A nanobody against the ADF-H domain-containing protein from Blastocladiales: design review

Target sequence: MSATISPDVLPLLKKFRFRREKNVAALILKIDVQNLTIEHDTTLDDATLEDISDELPDSAPRYVLLSYVLELNDGRVTYPLVLMFYSPEAARPDWKMIYSASIATVADAAGTRGKMLELRDAEDLTDEWVRGELHGSH
Starting nanobody sequence: QVQLQESGGGLVQAGGSLRLSCAVSGITFISANMYWYRQAPGKQRELVAIIHRLPFILYADSAKGRFTISRDNTKNTVYLQMDNLKPEDTAVYYCNAEYNGIDYWGQGTQVTVSS

Predicted starting complex, target first:
């Protein structure tokens, strides 16, 4: 059972998935828990992780679709598309459960592959942490 | 006036079953989101199960596979069927209704699972 992606979000997901910009960006989504719809919250372009962290509320969950700039050990640069589930401890338990149940729907629509990252404290969203999670797939 | 009245608690042996009921009046029940919470002595209240006004049911990990939430909109009643009960399920169980952005709570019903 999952919340439904609002029709106006689908074009935003498509546009974000096929971005050509070589910078850090985020598409942030929220759930209208009364209508069980996944809706646009905000989009950040050419942003730092601190900019993205500042957009995350203290007491409500969010989905964050992150376009990141990752330099590999051999000098190659990649631009992974990463889905993060932001679930702060202070959020209502029912909201956290609804978001957790709906994450697969978002991942499918966003076309993300690999591990979903879980973030419980907005201040933990740092370059060190993101790089560690992406390399920690090993 | 909004009223939520839980019933069906009691003493049961480990491995046993109980069915909790919560009768609701004073709101348009079919439009309410309904929840079961529980609180063990000395612990924080925890969410056990959700049954949303849109057909949408979720369970906490501690309840999955053992508990079943249901509602009867003709009787304005929500139920929690609890099977394979364990001593750690001992708690006061609360019915909660969310209606038009307002949370309403029952007084709770005690469930004690004996050892």
């Amino acid at each position: 059972m999952s919340a439904t992606i609002s029709p106006d979000v689908l074009p935003l997901l498509k546009k974000f998935r096929f971005r050509r910009e070589k910078n850090v960006a985020a598409l942030i989504l929220k759930i209208d828990v009364q209508n069980l719809t996944i809706e646009h919250d905000t989009t950040l372009d050419d942003a730092t992780l601190e900019d993205i962290s500042d957009e995350l509320p203290d007491s409500a969950p969010r989905y964050v679709l992150l376009s990141y700039v990752l330099e590999l050990n051999d000098g190659r640069v990649t631009y992974p598309l990463v889905l993060m589930f932001y679930s702060p401890e202070a959020a209502r338990p029912d909201w956290k459960m609804i978001y957790s149940a709906s994450i697969a729907t978002v991942a499918d629509a966003a076309g993300t592959r690999g591990k979903m990252l879980e973030l419980r404290d907005a201040e933990d969203l740092t370059d060190e942490w993101v790089r560690g999670e992406l390399h920690g797939s090993h | 006036q909004v009223q939520l009245q839980e019933s069906g608690g009691g003493l049961v042996q480990a491995g046993g079953s109980l069915r909790l009921s919560c009768a609701v009046s004073g709101i348009t029940f079919i439009s309410a989101n309904m929840y079961w919470y529980r609180q063990a002595p000395g612990k924080q209240r925890e969410l056990v199960a959700i049954i949303h006004r849109l057909p949408f049911i979720l369970y906490a990990d501690s309840a999955k596979g053992r508990f079943t939430i249901s509602r009867d909109n003709t009787k304005n009643t929500v139920y929690l069927q609890m099977d394979n009960l364990k001593p750690e399920d001992t708690a006061v169980y609360y019915c909660n209704a969310e209606y038009n952005g307002i949370d309403y709570w029952g007084q709770g019903t005690q469930v004690t699972v004996s050892s």

The target is an ADF-H domain-containing protein from Blastocladiales; domains of this family are best known for binding actin. The binder is a single-domain antibody of 115 residues, numbered here straight along the chain rather than by an antibody scheme. Every structure and every binding outcome below is computed; none has been measured at the bench.

The site combines a greasy patch with a polar rim. On the target, M97, I98 and A101 line one face of a helix, with P93 and D94 at its start. L36 on a strand and M1 at the chain's beginning add more nonpolar surface. The loop residues V33, Q34 and N35 offer hydrogen-bonding groups, and R92 brings a positive charge.

In the starting model, the binder's CDR2 covers much of this. Its I50 packs against D94 and M97, F56 against M1, S2, L36 and I98, and L58 against M97, I98 and A101. L54 lies on N35 and L36. H52 hydrogen-bonds to the backbone of V33 and also touches L36, while R53 hydrogen-bonds to the backbone of Q34 and to N35. From CDR1, Y35 hydrogen-bonds to D94 and packs on it. From CDR3, E98 hydrogen-bonds to Q34 and D103 forms a salt bridge with R92. Framework residue L47 rests on P93, D94 and M97. This starting design is the first lead, and each variant is compared with the lead of its moment.

1. Following F56Y, in CDR2, the binder–target complex is predicted to show severely impaired binding, so the lead is unchanged. In the lead, F56 is an aromatic, wholly nonpolar side chain set among the target's M1, S2, L36 and I98. Tyrosine keeps the ring and adds a hydroxyl, and the model then gives no pose reliable enough to read contacts from. A likely reason is that the added polar group sits poorly in a mostly greasy pocket.

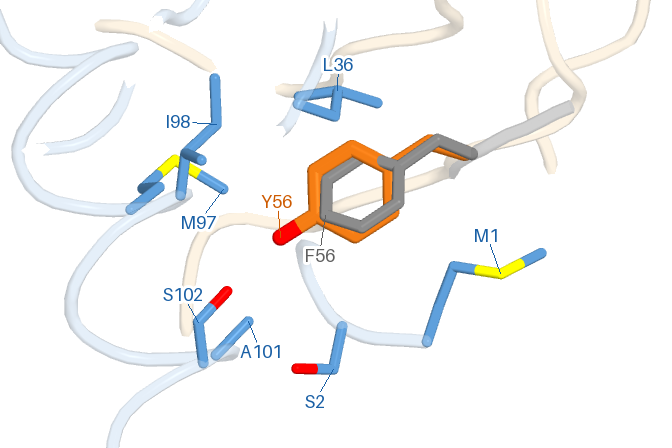
F56Y laid onto the earlier design's pose, near target residues M1, S2, L36, M97, I98 and A101, with the old side chain in gray, the new one in orange and the target in blue. The close-ups each come from a single predicted structure, whose polar contacts are dashed; the text goes by what most predictions agree on, which may be fewer bonds.

2. The Y35F variant, in CDR1: drop; it is predicted to bind the target far worse, and the current lead stays. Y35 hydrogen-bonds to the target's D94 and packs against it. Phenylalanine has the same ring without the hydroxyl, so it cannot make that hydrogen bond, and the predicted complex loses its dependable arrangement. The inference is that an acidic residue such as D94 needs a polar partner here, and a bare ring does not provide one.

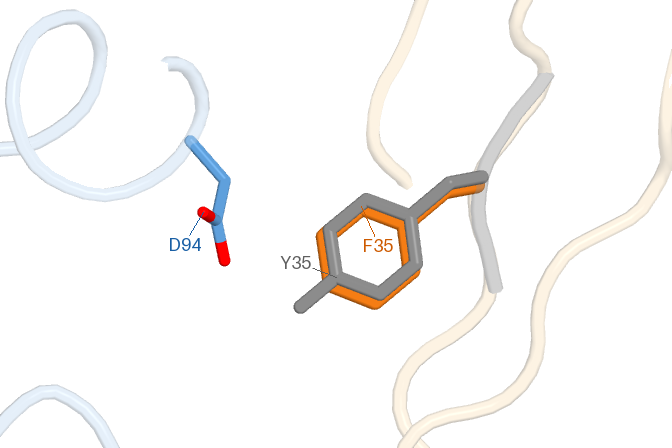
Y35F beside target residue D94.

3. If L58Y is introduced, near the end of CDR2, the predicted verdict for binding will be impairment, and a large one. The change is not kept. L58 packs on the target's M97, I98 and A101, an entirely nonpolar trio on the helix. Tyrosine is bulkier and carries a hydroxyl, and no trustworthy placement comes out of the model. Either its size or its polarity could be at fault; this variant alone cannot separate them.

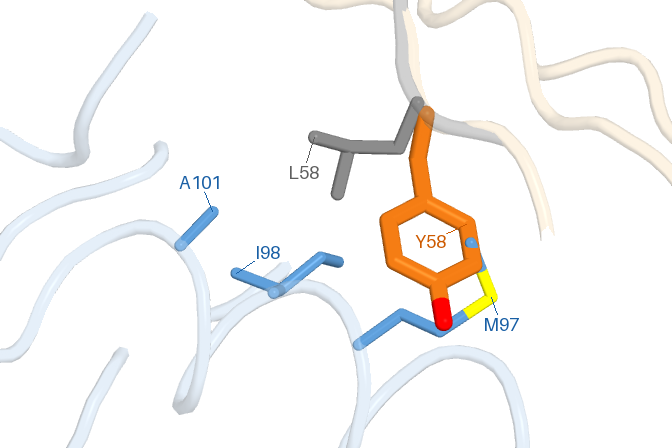
L58Y laid onto the earlier design's pose, against target residues M97, I98 and A101.

4. If you make F56L in this binder, at the CDR2 position already tried as tyrosine, predicted binding to the target goes up. The variant becomes the current lead. F56 touches the target's M1, S2, L36 and I98; L56 keeps M1, L36 and I98 and gives up S2. The contact that disappears is with a small polar residue, while the nonpolar ones remain. The gain plausibly reflects a smaller, flexible aliphatic side chain suiting this pocket better than a flat ring.

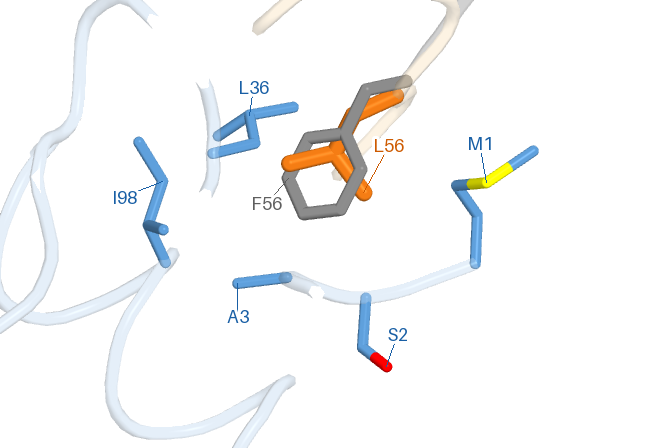
F56L among target residues M1, S2, A3, L36 and I98.

5. Binding verdict, A32S in the binder: predicted steady. With nothing gained, the current lead stays as it is. Residue 32 is in CDR1, but alanine has no lasting contact with the target there, and neither does serine. The swap adds one small hydroxyl at a place the target does not reach, which probably explains why the prediction hardly moves.

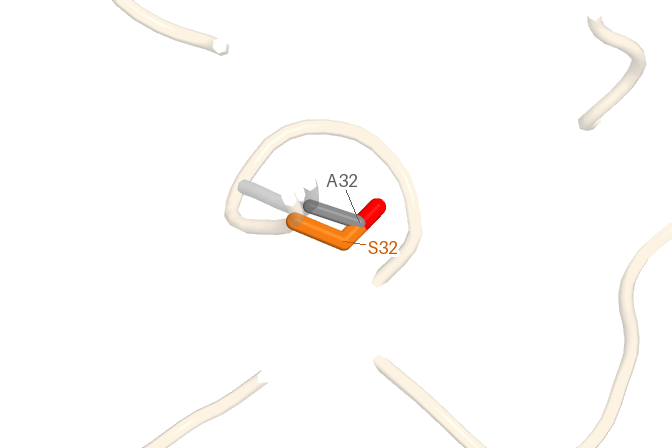
A32S in CDR1, with no target residue close enough to be drawn.

6. Following N33R, in CDR1, the complex is predicted to show badly impaired binding, and the change is dropped. N33 in the lead only grazes the target's Q34, so little direct contact is at stake. Arginine is much longer and positively charged, and with it the model cannot settle on a convincing pose. The likely problem is what the new side chain brings, its bulk or its charge, more than what asparagine takes away.

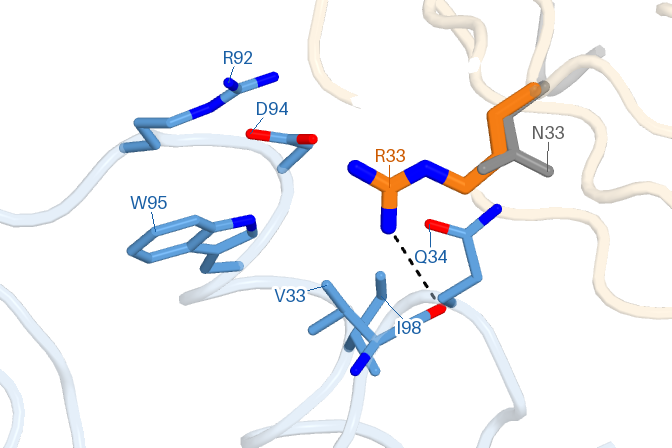
N33R near target residues V33, Q34, R92, D94, W95 and I98.

7. The N33D variant, at the same CDR1 position: drop; it is predicted to bind the target far worse, and the lead carries on unchanged. Aspartate is nearly the same size as asparagine, so bulk is not an obvious culprit. What differs is a negative charge in place of a neutral amide. Once more the slight touch on the target's Q34 gives way to a model without a dependable pose. Taken with the arginine result, this suggests that a full charge of either sign is unwelcome here.

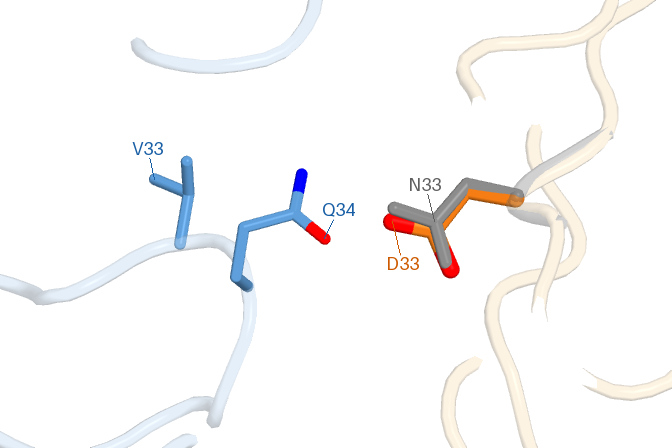
N33D laid onto the earlier design's pose, beside target residues V33 and Q34.

8. If L56Q is introduced, in CDR2, the predicted verdict for binding will be impairment, again a large one. The current lead keeps its leucine. L56 packs against the target's M1, L36 and I98. Glutamine is similar in length but ends in a polar amide, and the model offers no reliable contacts for it. The inference matches the tyrosine result at this position: a polar group is costly among these nonpolar neighbors.

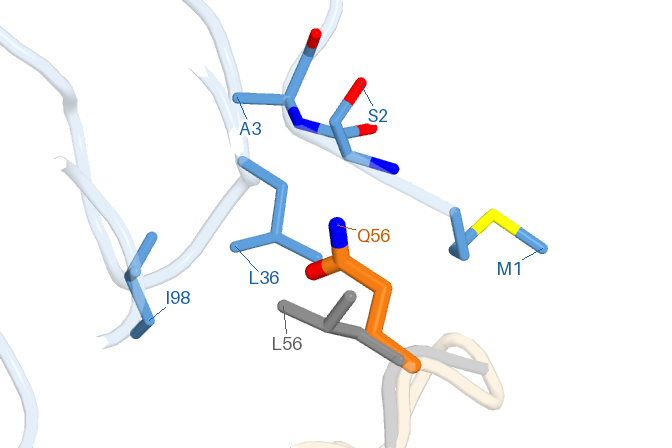
L56Q laid onto the earlier design's pose, near target residues M1, S2, A3, L36 and I98.

9. If you make R53H + L56V + L58W in this binder, all within CDR2, predicted binding to the target stays put, and the current lead is retained. The level result hides a large shift, because the nanobody is modelled in a different pose. R53 had hydrogen bonds to the backbone of Q34 and to N35; H53 instead hydrogen-bonds to the target's D108 and packs on it. L56 leaves M1, L36 and I98, and V56 packs on I5, P7 and L10. L58 leaves M97, I98 and A101, and W58 lies on P7 and P11. New nonpolar and polar contacts seem to make up for the old ones, but the result cannot be divided among the three changes, nor does it show how any of them would behave at the original site.

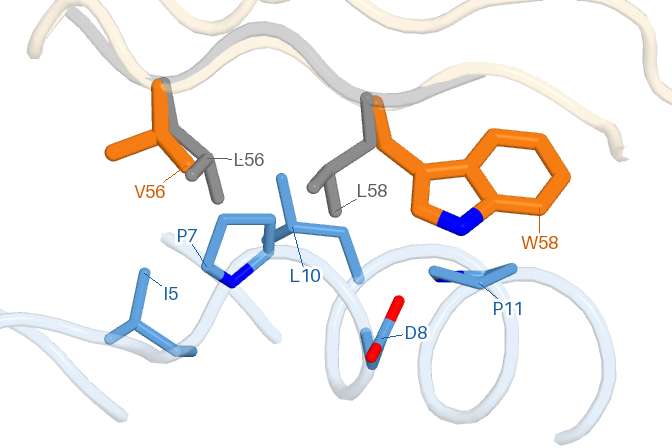
L56V and L58W in the new pose, with the old binder laid onto it, near target residues I5, P7, D8, L10 and P11.

10. Binding verdict, L54E in the binder: predicted to be much worsened. The lead does not change. L54, in CDR2, packs on the target's N35 and L36. Glutamate replaces that greasy side chain with a negatively charged one, and the modelled complex no longer holds together convincingly. A charge placed against L36, with no basic partner seen at this spot in the lead, is a reasonable explanation.

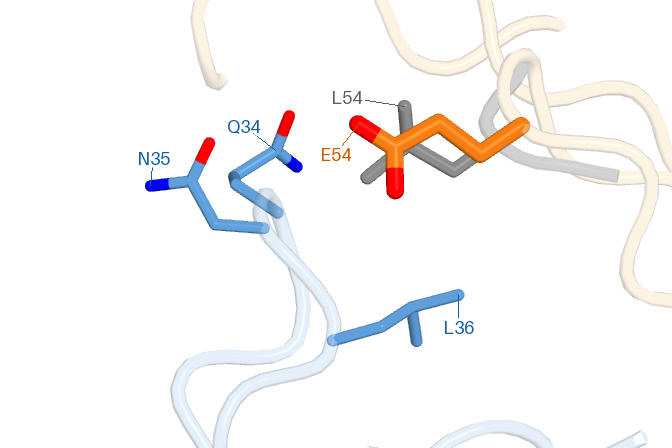
L54E laid onto the earlier design's pose, beside target residues Q34, N35 and L36.

11. Following R53K + L54N + P55V, three neighbors in CDR2, the complex is predicted to show strongly impaired binding, and none of the changes is kept. In the lead, R53 hydrogen-bonds to the backbone of Q34 and to N35, L54 packs on N35 and L36, and P55 just brushes M1. With all three replaced, no contact can be read with confidence. Losing the nonpolar side chain at 54 may contribute, as it would fit the glutamate result, but the variant does not show which change does the damage.

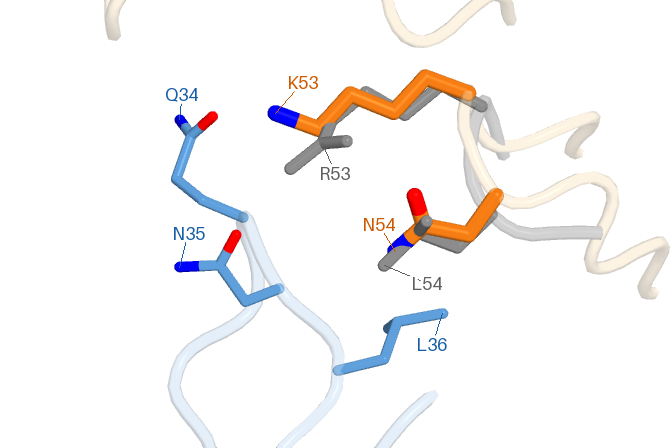
R53K and L54N near target residues Q34, N35 and L36.

12. The S31D + N33H + E98R variant, two changes in CDR1 and one in CDR3: keeper; it is predicted to bind the target better, and it becomes the current lead. Residue 31 has no lasting target contact as serine or as aspartate. At 33, the glancing touch of asparagine on Q34 becomes a hydrogen bond and packing from histidine. At 98, glutamate's hydrogen bond to Q34 is lost, and arginine packs on the target's R92 despite the matching positive charges. R53, itself unchanged, now packs on Q34 as well. The fuller hold on Q34 is a plausible source of the gain, but the three changes arrive together and the credit cannot be assigned.

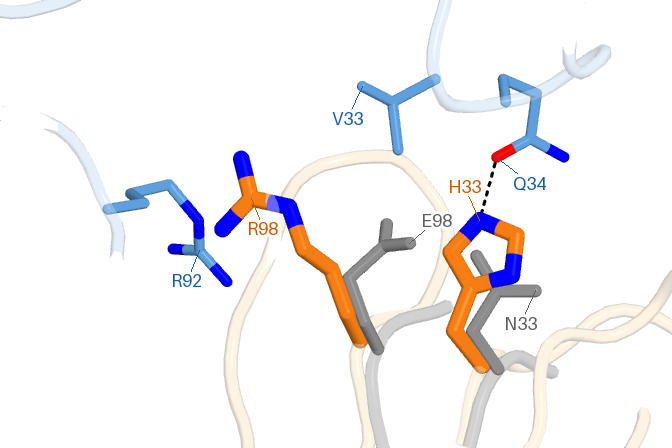
N33H and E98R near target residues V33, Q34 and R92.

13. If R98Y is introduced, in CDR3, the predicted verdict for binding will be impairment, plain but short of the collapses seen elsewhere. The lead keeps R98. Arginine packs on the target's R92, whereas tyrosine scarcely reaches it. That lost packing probably matters more than relief from the like charges. The comparison isolates this position, and it favors arginine over tyrosine; it does not say how arginine compares with the original glutamate.

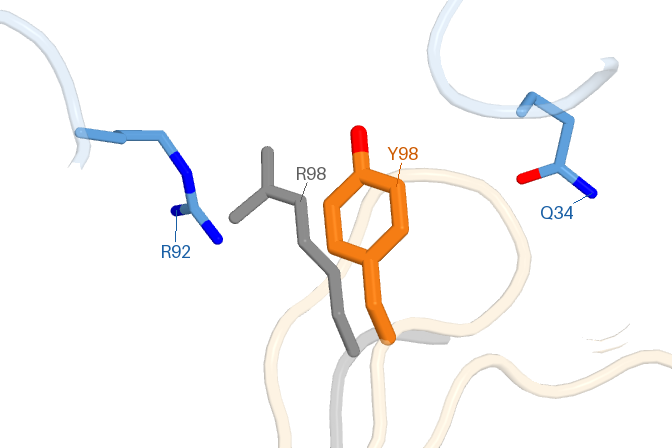
R98Y near target residues Q34 and R92.

14. If you make H33R in this binder, in CDR1, predicted binding to the target goes down sharply, and the current lead keeps its histidine. H33 hydrogen-bonds to the target's Q34 and packs on it. Arginine could in principle also hydrogen-bond, yet the model finds no firm pose with it. Arginine also fails when it replaces asparagine here, so its length or full charge appears to be the difficulty whichever residue it displaces.

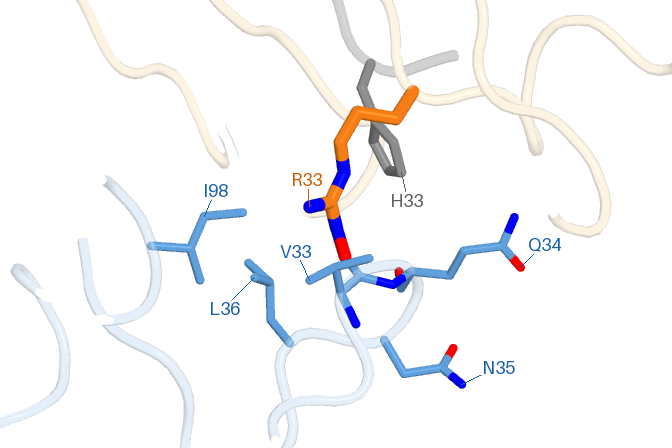
H33R near target residues V33, Q34, N35, L36 and I98.

15. Binding verdict, I50N in the binder: predicted to be far worse, so the change goes no further. I50 opens the CDR2 contact, packing on the target's D94 and M97. Asparagine is smaller and polar, and the predicted complex loses its definition. The simplest inference is that a polar amide is a poor substitute for a branched nonpolar side chain against M97.

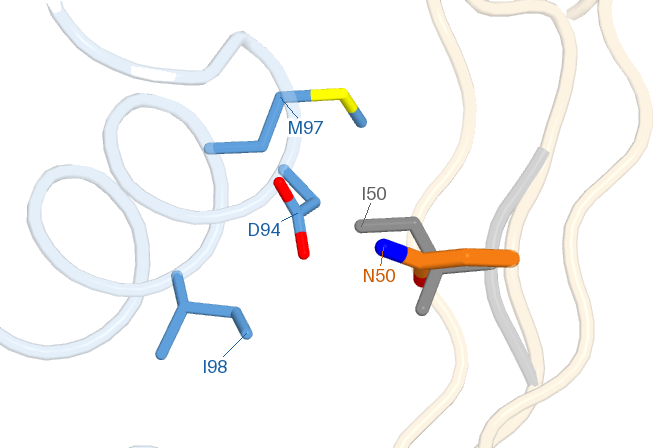
I50N laid onto the earlier design's pose, near target residues D94, M97 and I98.

16. Following I50L + R53K + R98K, two changes in CDR2 and one in CDR3, the complex is predicted to show heavily impaired binding, and the current lead stands. Each change is conservative on paper: one nonpolar residue for another, and two lysines for arginines. In the lead, I50 packs on D94 and M97, R53 hydrogen-bonds to the backbone of Q34 and to N35 while packing on Q34, and R98 packs on R92. None of this can be read reliably in the variant. Lysine keeps the charge but lacks arginine's broad, flat end group, which may matter at one or both positions; the blame cannot be divided.

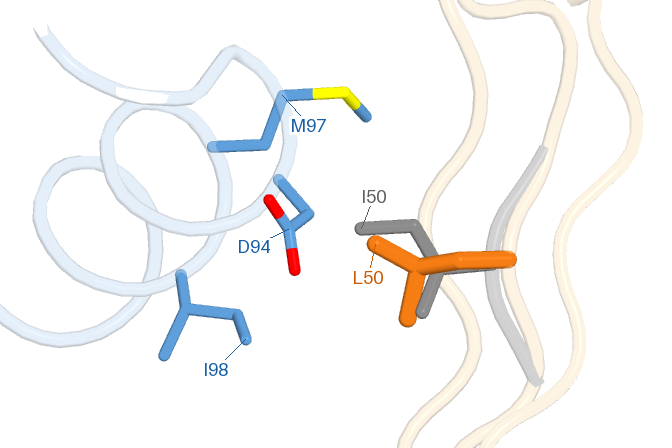
I50L laid onto the earlier design's pose, near target residues D94, M97 and I98.

17. The P55G variant, in CDR2: keeper; it is predicted to bind the target better, and it becomes the current lead. P55 packs on the target's M1, while G55 hardly meets it. The contacts therefore do not explain the gain, since the visible change is a loss. Glycine is smaller and leaves the backbone freer than proline does, so an easier fit for the loop is possible, but that remains a guess.

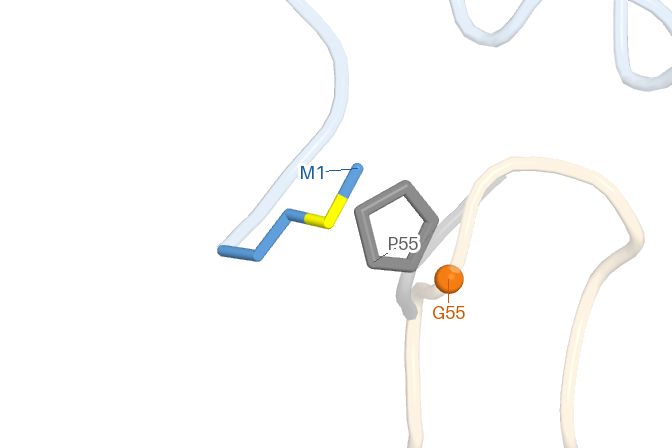
P55G beside target residue M1.

This last lead is the best design overall, and it is predicted to bind far better than the start. It carries S31D, N33H, P55G, F56L and E98R.

Final nanobody sequence: QVQLQESGGGLVQAGGSLRLSCAVSGITFIDAHMYWYRQAPGKQRELVAIIHRLGLILYADSAKGRFTISRDNTKNTVYLQMDNLKPEDTAVYYCNARYNGIDYWGQGTQVTVSS

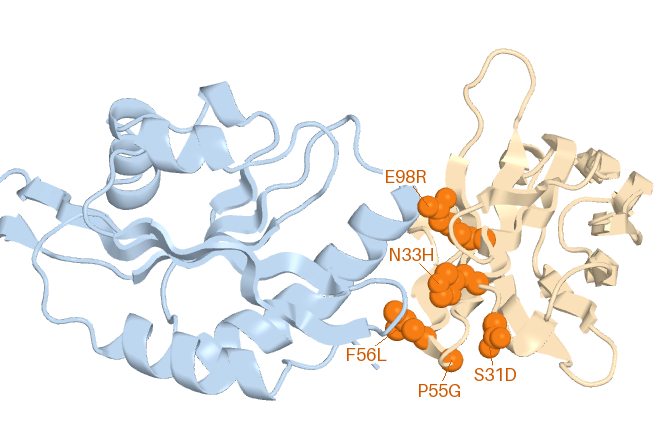
The whole final complex, with the target in pale blue, the binder in pale orange and the side chains that differ from the start as orange spheres.

What this target wants from a binder, as far as the predictions go, is a nonpolar CDR2 framed by well-chosen polar contacts. Against M1, L36 and I98, the predictions favor leucine at 56: it outdoes phenylalanine, while tyrosine and glutamine both fail badly. Leucine at 58 suits M97, I98 and A101, and tyrosine does not. Isoleucine at 50 and leucine at 54 should also stay nonpolar, since asparagine at 50 and glutamate at 54 are each heavily penalized. Whether leucine would serve at 50 is open, because it was tried only alongside other changes.

Around that core, polar side chains need to match their partners closely. Y35 should keep its hydroxyl for D94. Position 33 favors a side chain that can engage Q34 without a full charge; histidine is present in the best design, though it arrived with two other changes, while arginine and aspartate are both strongly disfavored. R53 is best left as arginine, more cautiously, because lysine appears only in combinations that fail, and histidine only in a combination that moves the binder elsewhere. At 98, arginine beats tyrosine next to R92, but its advantage over glutamate is not isolated. L47, H52 and D103 also make contacts in the final model, D103 through its salt bridge with R92, yet none of them was varied, so their importance is inferred from contacts alone.

Glycine at 55 is favored over proline for reasons the contacts do not reveal. The main things to avoid are polar or charged groups pushed into the greasy patch, full charges at 33, and the assumption that a conservative swap is a safe one.